# Shaping a nanobody against mouse FKBP7

The target, mouse peptidyl-prolyl cis-trans isomerase FKBP7: QGQTKEESTEEVKIEVLHRPENCSKTSRKGDLLNAHYDGYLAKDGSKFYCSRTQDEGHPKWFVLGVGHVIKGLDIAMMDMCPGEKRKVIIPPSFAYGKEGYAEGKIPPNATLMFEIELYAVTKGPRSIETFKQIDTDNDRQLSKAEIELYLQKDFEKDANPRDKSYQKAVLEDIFKKNDHNGDGFISPKEYNVHQHDEL

The starting nanobody, numbered sequentially along its chain: EVQLVESGGGVVQPGRSLRLSCAASGFSISMYFMHWVRQAPGKGLEWIGNINLEGDTSYNPSLKSLVTISRDDSTNTLYLQMNSLRAEDTAIYYCARSETSRMKDLYWGKGTLVTVSS

Predicted structure:
């Protein structure tokens, strides 16, 4: 009973700086996002991160809602339109907490501010075609057995000495990252490989 | 459409207290660093203090015991409480918005005149 108090009393603050008039698709969990974001310490506004100085200035690609970014950014970028700009304030409980993140120059208990510009929302990192190849019983969900079979076929092409141990680790990692409701299945919404429109 | 409008200025007697208000529109006051700055006749700008994104205040050490900065997020208003006013507190008082704790790239209000006269 004494363990019901939690970090849920804190929240991510969001200010929409710009939202396009016509928004045909908003970001949802599992979507692949293309965004620039800059991070600042809320205490003094000093910048600790700039996506624009990396990857030749290209916006970053990541999957929303699966922990590829800190929890506060996963929250802050839900229901966001391509072309939308947001300013967000993220408390430590949704960021790096009491420990901070020394490599990123984030002190303990730091509240963070991010400026976010979303460029694109696409289906996740795995294509519908790959989902259909794994979903052999066509129930529109991926079981561990279906993924294991798919991985087994792939491992048969690669005579790696650690194949069994490696295959198990890969399977567990896939489910840790993609089975967010813990039911032992990965739905199409959780399965996120998308073919990029790279030319 | 960003606007900052100061009010509450006027003529006051020495030793009295005065509360200035800064009504903000076009943005959420809690999402930016907010400052109070004043300019006495014939003098340069003097920073009074600010409130950061966490709601913490910092003050000019020479004024720290005489002023208090606060904000009300529900009315989007910044306040400056000044106590024990002196003739040297006569100035135009400005609120200003910035992206950092430093006084750089500020968006300024129109100012409100406080005259402390015995």
């Amino acid at each position: 009973q004494g363990q019901t108090k939690e970090e849920s009393t804190e929240e991510v603050k969001i200010e929409v700086l710009h939202r396009p008039e016509n928004c045909s698709k908003t970001s949802r969990k599992g979507d692949l996002l293309n965004a620039h974001y800059d991070g600042y310490l809320a205490k003094d506004g000093s910048k600790f991160y700039c996506s624009r100085t990396q990857d030749e200035g290209h916006p970053k690609w990541f999957v929303l809602g699966v922990g590829h970014v800190i929890k506060g950014l996963d929250i802050a970028m839900m229901d966001m339109c391509p072309g939308e700009k947001r300013k967000v304030i993220i408390p430590p409980s949704f960021a790096y907490g009491k420990e901070g993140y020394a490599e990123g120059k984030i002190p303990p208990n730091a509240t963070l501010m991010f400026e976010i510009e979303l460029y694109a929302v696409t289906k996740g990192p795995r294509s519908i075609e790959t989902f259909k190849q794994i979903d052999t019983d066509n129930d529109r969900q991926l079981s561990k057995a279906e993924i294991e079979l798919y991985l087994q076929k792939d491992f048969e092409k690669d005579a790696n000495p650690r194949d069994k141990s490696y295959q198990k680790a890969v399977l567990e990692d896939i489910f840790k990252k993609n089975d967010h409701n813990g039911d032992g299945f990965i739905s199409p919404k959780e399965y996120n490989v998308h073919q990029h429109d790279e030319l | 459409e960003v606007q900052l409008v100061e009010s509450g200025g006027g003529v006051v007697q020495p030793g009295r207290s005065l509360r200035l208000s800064c009504a903000a529109s076009g943005f959420s006051i809690s999402m930016y660093f907010m400052h109070w700055v004043r300019q006495a006749p014939g003098k340069g700008l003097e920073w009074i203090g600010n409130i950061n994104l966490e709601g913490d205040t910092s003050y000019n050490p020479s004024l720290k015991s005489l002023v208090t900065i606060s904000r009300d997020d529900s009315t989007n208003t910044l306040y400056l409480q000044m106590n024990s006013l002196r003739a040297e507190d006569t100035a135009i008082y400005y609120c200003a918005r910035s992206e950092t704790s430093r006084m750089k790239d500020l968006y300024w209000g129109k100012g409100t005149l406080v005259t402390v006269s015995s």

All structures and binding outcomes here are computed predictions, not measurements.

## The three CDR loops

Q: True or false: F27N/E99Y/S101H would boost the binder's predicted affinity.

A: False; predicted affinity falls far below that of the parent, meaning the best design so far. In the parent, binder Glu99 forms a salt bridge with target Lys87, Ser101 hydrogen-bonds to target Asp44, and Phe27 grazes target Glu15. The variant has no reliable pose to compare.

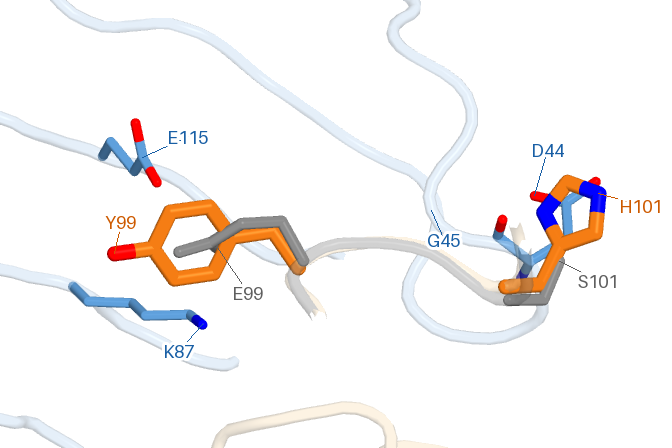
S101H and E99Y near target Asp44 and Lys87, with old side chains gray, new ones orange and target residues blue. The close-ups each come from a single predicted structure, whose polar contacts are dashed; only those that persist from model to model count as bonds in the text.

Q: What happens to affinity when L53P/E54L/T100S is introduced?

A: Predicted affinity falls sharply. Binder Leu53 rests against target Ala42, Ile89 and Met113, which proline hardly reaches. Leu54 adds packing and Ser100 keeps target Gly45, so uncovering that hydrophobic patch is a plausible cause.

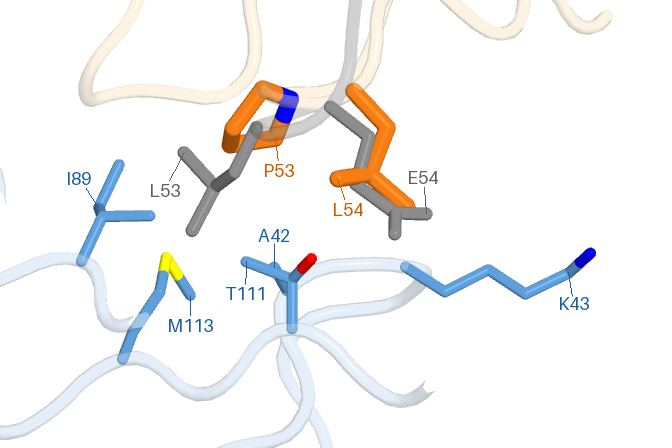
E54L and L53P beside target Ala42, Ile89, Thr111 and Met113.

Q: Should F27S/Y32E/F33N be considered a gain-of-binding variant?

A: No, predicted binding is far weaker, and the pose is uncertain. Binder Tyr32 originally hydrogen-bonds to target Glu15, which glutamate could repel. Asparagine also lacks the ring that binder Phe33 lays across target Lys43, Asp44 and Gly45.

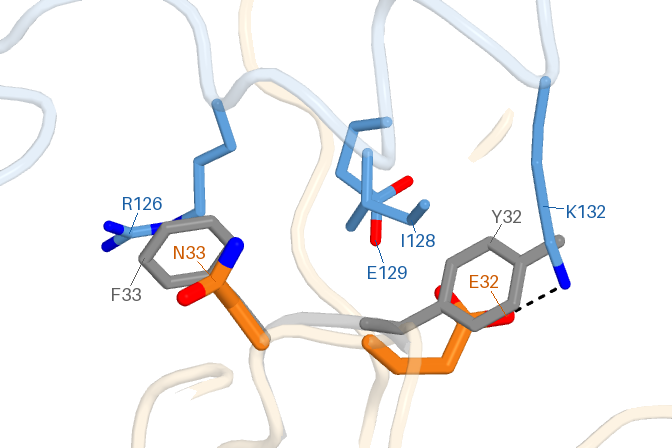
F33N and Y32E, with the parent overlaid on the new pose near target Arg126, Ile128 and Glu129.

Q: How does F27Y/M31I/N52W affect the thermodynamic favourability of binding?

A: Computed favourability drops steeply, and no convincing complex emerges. In the parent, Met31 lies across the target's strands and Asn52 hydrogen-bonds to the backbone of target Lys43. Branched isoleucine and bulky tryptophan may fit these sites poorly.

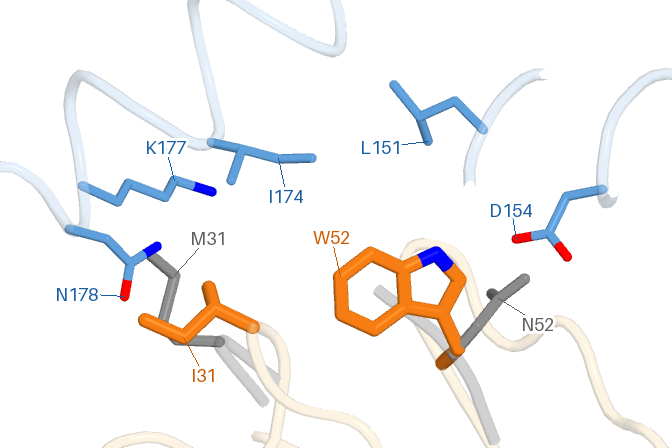
M31I and N52W, with the parent overlaid on the new pose near target Leu151, Ile174 and Lys177.

Q: Does E99Y/T100N/S101E improve recognition of the target?

A: No, predicted recognition worsens greatly. Binder Tyr99 gives up the salt bridge to target Lys87, while Glu101 puts a negative charge beside target Asp44. Both changes probably hurt.

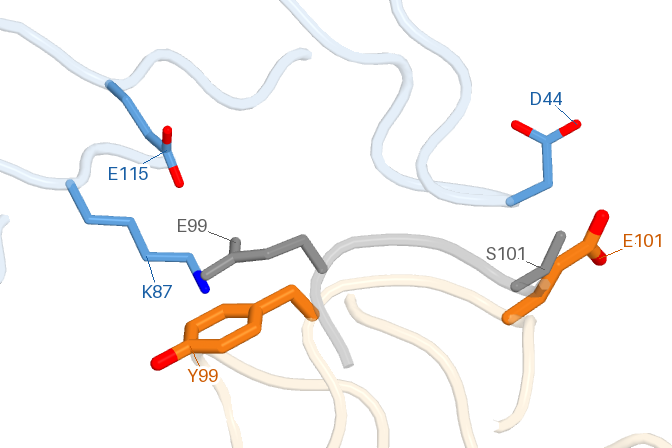
S101E and E99Y beside target Asp44, Lys87 and Glu115.

## CDR1 and the target's strands

Q: True or false: S28P/M31F/T100S would raise affinity.

A: True, predicted affinity goes up, and this variant becomes the parent. Binder Pro28 trades a backbone hydrogen bond to target Glu15 for packing. Phe31 keeps methionine's packing against target Lys13, Glu15, Lys87 and Ile89, and reaches Ile14 instead of Val88. A flat ring may suit these long side chains, and proline may stiffen the loop, but neither effect is isolated.

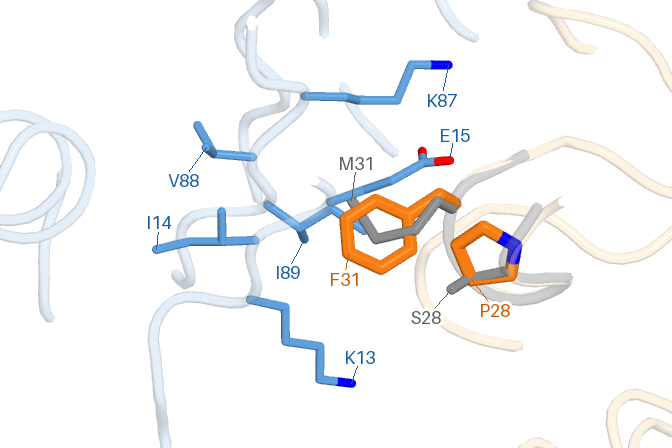
M31F and S28P beside target Lys13, Ile14, Glu15, Lys87 and Ile89.

Q: What does F27Y/E99K do to affinity?

A: Modelled affinity falls. Binder Tyr27 remains peripheral, while Lys99 loses the salt bridge to target Lys87, a likely cost of reversing the charge. Binder Tyr32 also loses its hydrogen bond to target Glu15.

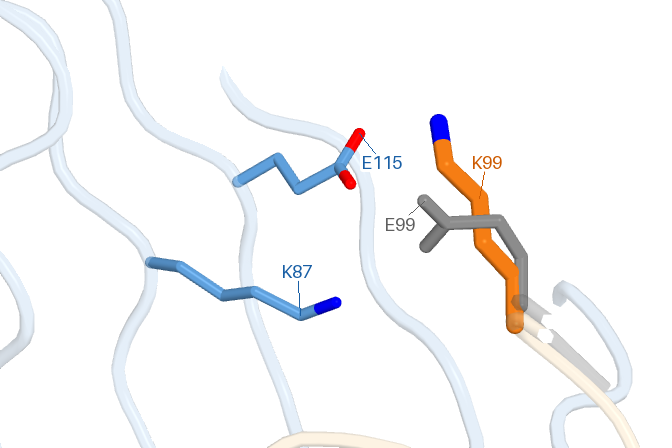
E99K near target Lys87 and Glu115.

Q: Is F31I/S100T/L106A a gain-of-binding variant?

A: No, it loses much of its predicted binding. Binder Ile31 keeps target Glu15 and Lys87 but gives up Lys13, Ile14 and Ile89, suggesting that reach matters here. Binder position 106 makes no lasting contact either way.

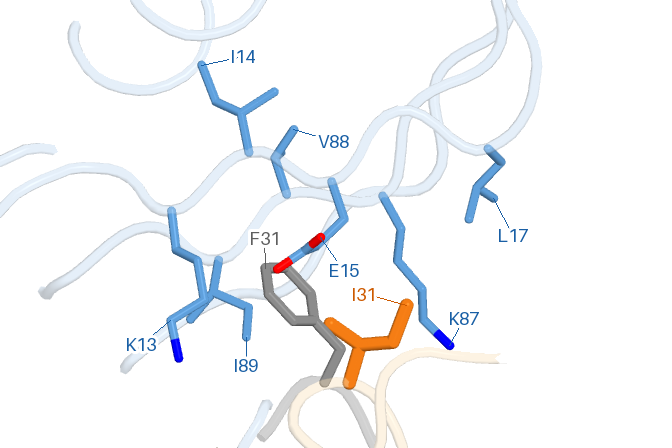
F31I near target Lys13, Glu15, Lys87 and Ile89.

Q: How is the favourability of binding affected by F31K/Y32M/F33Q?

A: It is predicted to plunge, with no dependable pose. The edits remove the binder's run of aromatic rings, probably weakening its hold on both the target's strands and the loop around target Asp44.

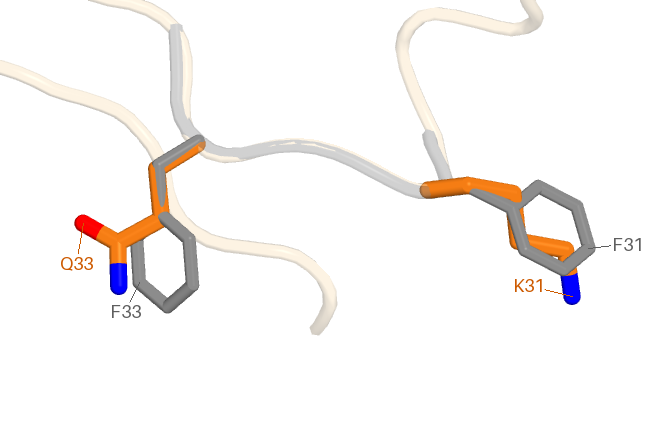
F31K and F33Q, with the parent overlaid on the new pose.

Q: Does F31Y/E54H confer improved recognition?

A: No, modelled recognition is far worse, and the binder's placement is unclear. Tyr31 adds a hydroxyl that may be hard to bury, while His54 replaces a glutamate that hydrogen-bonds to target Thr111. Either could contribute.

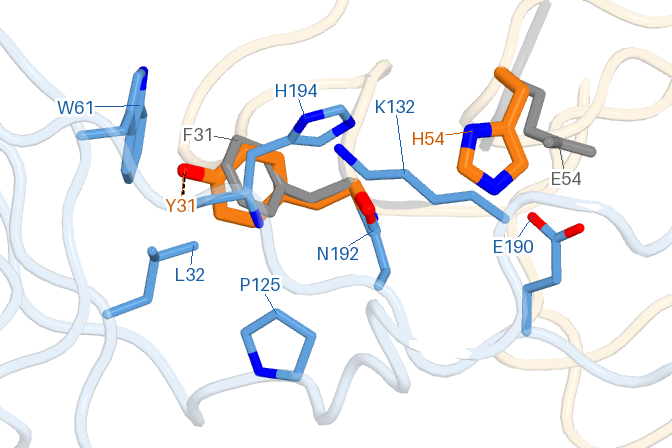
F31Y and E54H, with the parent overlaid on the new pose near target Trp61, Lys132 and Glu190.

Q: True or false: P28H/F31E/S100Y would strengthen binding.

A: False; expected affinity goes far down, without a trustworthy pose. Binder Pro28 and Phe31 both lean on target Glu15 in the parent, so replacing the ring with an acid could exchange packing for repulsion.

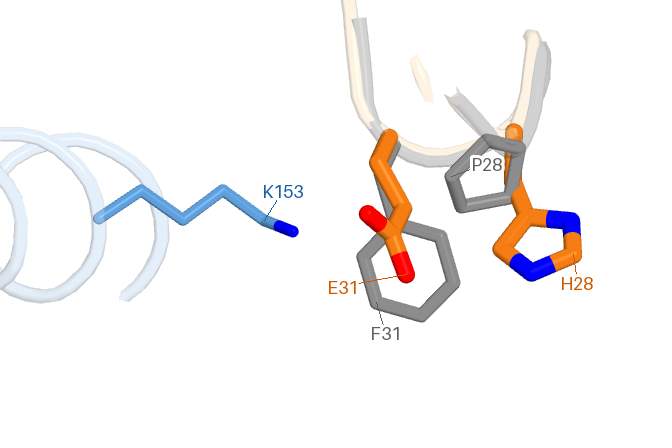
F31E and P28H, with the parent overlaid on the new pose near target Lys153.

Q: What happens to affinity with F27R/F31Y/S100K?

A: Computed affinity falls heavily. Tyrosine again replaces binder Phe31, and a long lysine replaces the small serine against target Gly45. Crowding is conceivable, but the pose is too uncertain to show it.

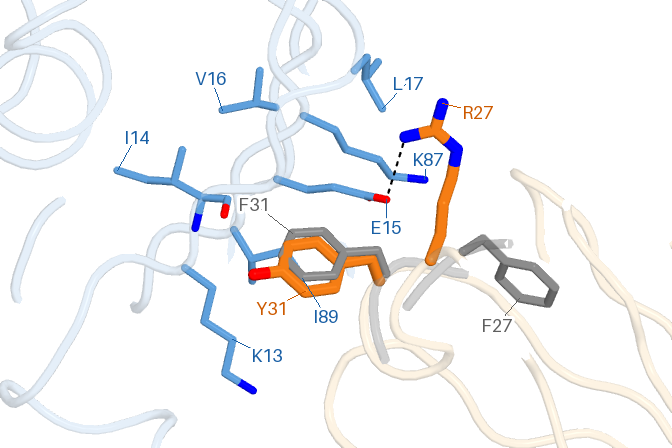
F31Y and F27R near target Lys13, Glu15, Leu17 and Lys87.

## CDR2, CDR3 and the target's loops

Q: Should E54I/D56E/S101N count as a gain-of-binding variant?

A: Yes, it gains slightly in predicted binding and becomes the parent. Binder Ile54 stays against target Thr111 without glutamate's hydrogen bond, and Asn101 preserves the backbone pairing with target Asp44. Glu56 just reaches target Lys43, perhaps adding some charge attraction.

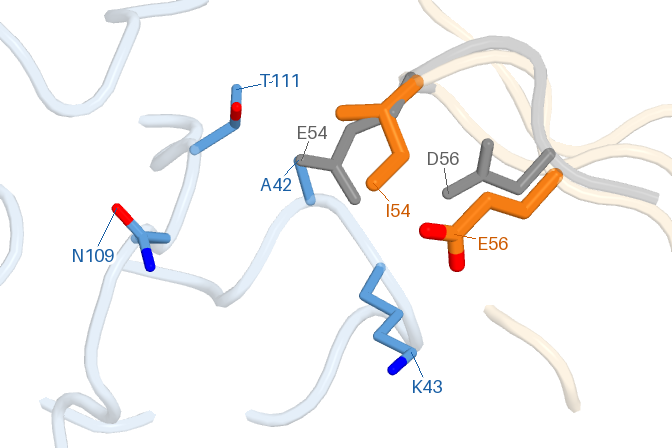
E54I and D56E near target Lys43 and Thr111.

Q: How does F33Y/S100T change the favourability of binding?

A: Predicted favourability goes down. Binder Tyr33 swaps ring packing for hydrogen bonds to the backbone of target Ala42 and Gly45. Meanwhile, binder Thr100 leaves target Gly45, and Asn101 loses its backbone pairing with target Asp44. The new bonds apparently fail to compensate.

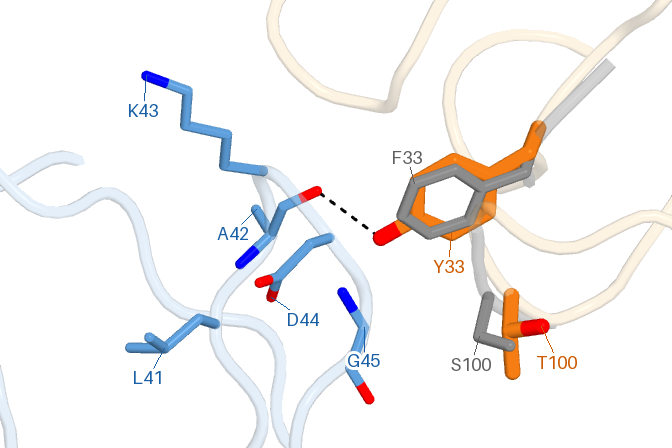
F33Y and S100T beside target Ala42, Asp44 and Gly45.

Q: Does S30E/S98T/E99Y improve recognition?

A: No; predicted recognition is about the same, so the parent stays. Binder Glu30 gains a salt bridge to target Lys13 as Tyr99 loses the one to target Lys87, and these may offset each other. Binder Thr98 stays off the interface.

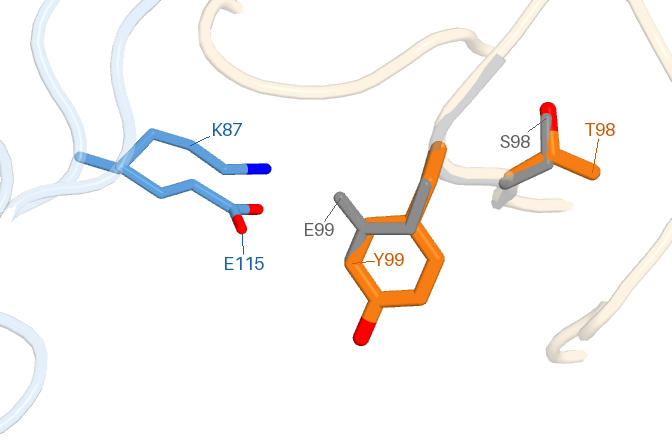
E99Y and S98T, shown with target Lys87 and Glu115.

Q: True or false: N52Y/L53I/E99V would boost affinity.

A: False; modelled affinity drops sharply, with no well-defined pose. The edits replace the binder side chains that engage the target's Lys43 backbone, Met113 patch and Lys87 charge. Their separate costs are unknown.

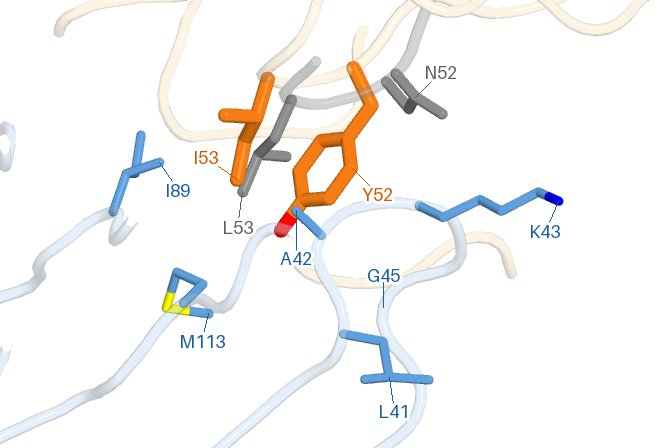
L53I and N52Y near target Ala42, Lys43, Ile89 and Met113.

Q: What happens to affinity when P28G/N52D/N101S is introduced?

A: Predicted affinity falls steeply. Binder Asp52 forms a salt bridge with target Lys43 but loses asparagine's hydrogen bond to its backbone. At target Glu15, binder Gly28 swaps packing for a backbone hydrogen bond, and Tyr32 loses its own bond. With Ser101 still holding target Asp44, the lost bonds or a looser CDR1 seem the likelier causes.

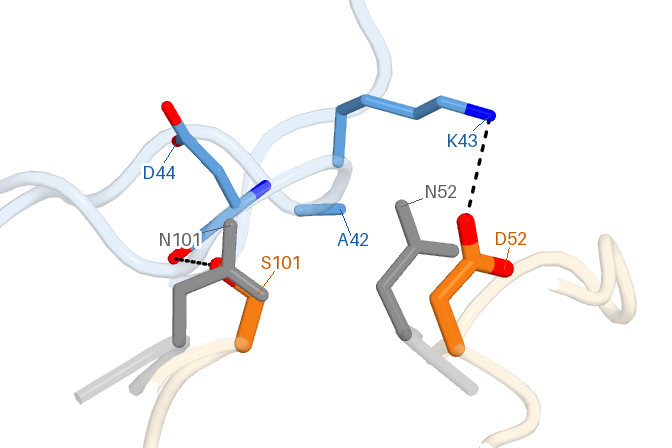
N101S and N52D beside target Ala42, Lys43 and Asp44.

## The rim and the Lys87 site

Q: Should S30E/S98T be considered a gain-of-binding variant?

A: Yes, predicted binding improves slightly, and both edits are carried forward. The contacts do not explain why: binder Glu30 only brushes target Ile89, as serine does, with no salt bridge this time, and Thr98 makes no stable contact. The same pair with E99Y is neutral, suggesting a small cost for that edit.

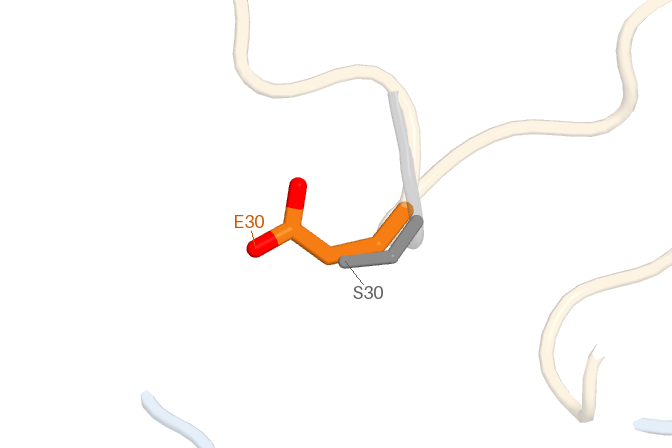
A close-up of S30E on the binder.

Q: How is the thermodynamic favourability of binding affected by E99Y/M103L?

A: Computed favourability goes down, and the parent stays. Binder Tyr99 merely skims target Gly45 and Lys87, while position 103 has no consistent contact before or after. The missing salt bridge to target Lys87 probably contributes.

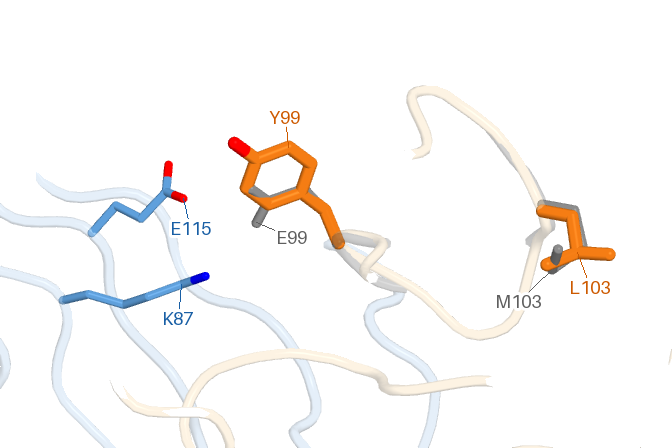
E99Y and M103L, shown with target Lys87 and Glu115.

## What FKBP7 wants from a binder

The best design carries S28P/S30E/M31F/E54I/D56E/S98T/T100S/S101N. It is predicted to bind far better than the start, with moderate confidence in its interface.

Its sequence: EVQLVESGGGVVQPGRSLRLSCAASGFPIEFYFMHWVRQAPGKGLEWIGNINLIGETSYNPSLKSLVTISRDDSTNTLYLQMNSLRAEDTAIYYCARTESNRMKDLYWGKGTLVTVSS

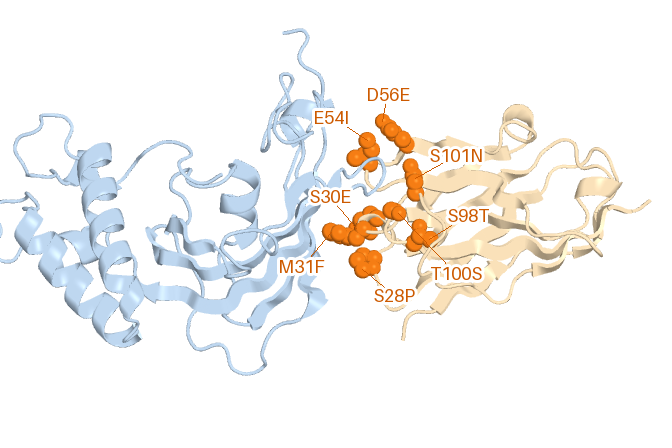
The final complex, with the target pale blue, the binder pale orange and side chains that differ from the start as orange spheres.

The predictions favor an aromatic CDR1. Binder Phe31 spreads across the target's strands, Tyr32 hydrogen-bonds to target Glu15 with Pro28 packed alongside, and Phe33 covers the target loop from Lys43 to Gly45.

In CDR2, they favor Asn52 bonding to the backbone of target Lys43, and hydrophobic Leu53 against target Ala42 and Met113. The best design also places Ile54 against target Thr111, and its Glu56 forms a salt bridge with target Lys43. In CDR3, they favor an acid at 99 for target Lys87, a small side chain at 100 against target Gly45, and a neutral polar residue at 101 whose backbone pairs with target Asp44.

Since edits come in groups, the warnings are inferences. The predictions disfavor charged, branched or hydroxyl-bearing replacements for binder Phe31, proline at 53, bulk at 52, and acids facing target Glu15 or Asp44. They also caution against gaining a hydrogen bond or salt bridge at the expense of existing packing and backbone contacts.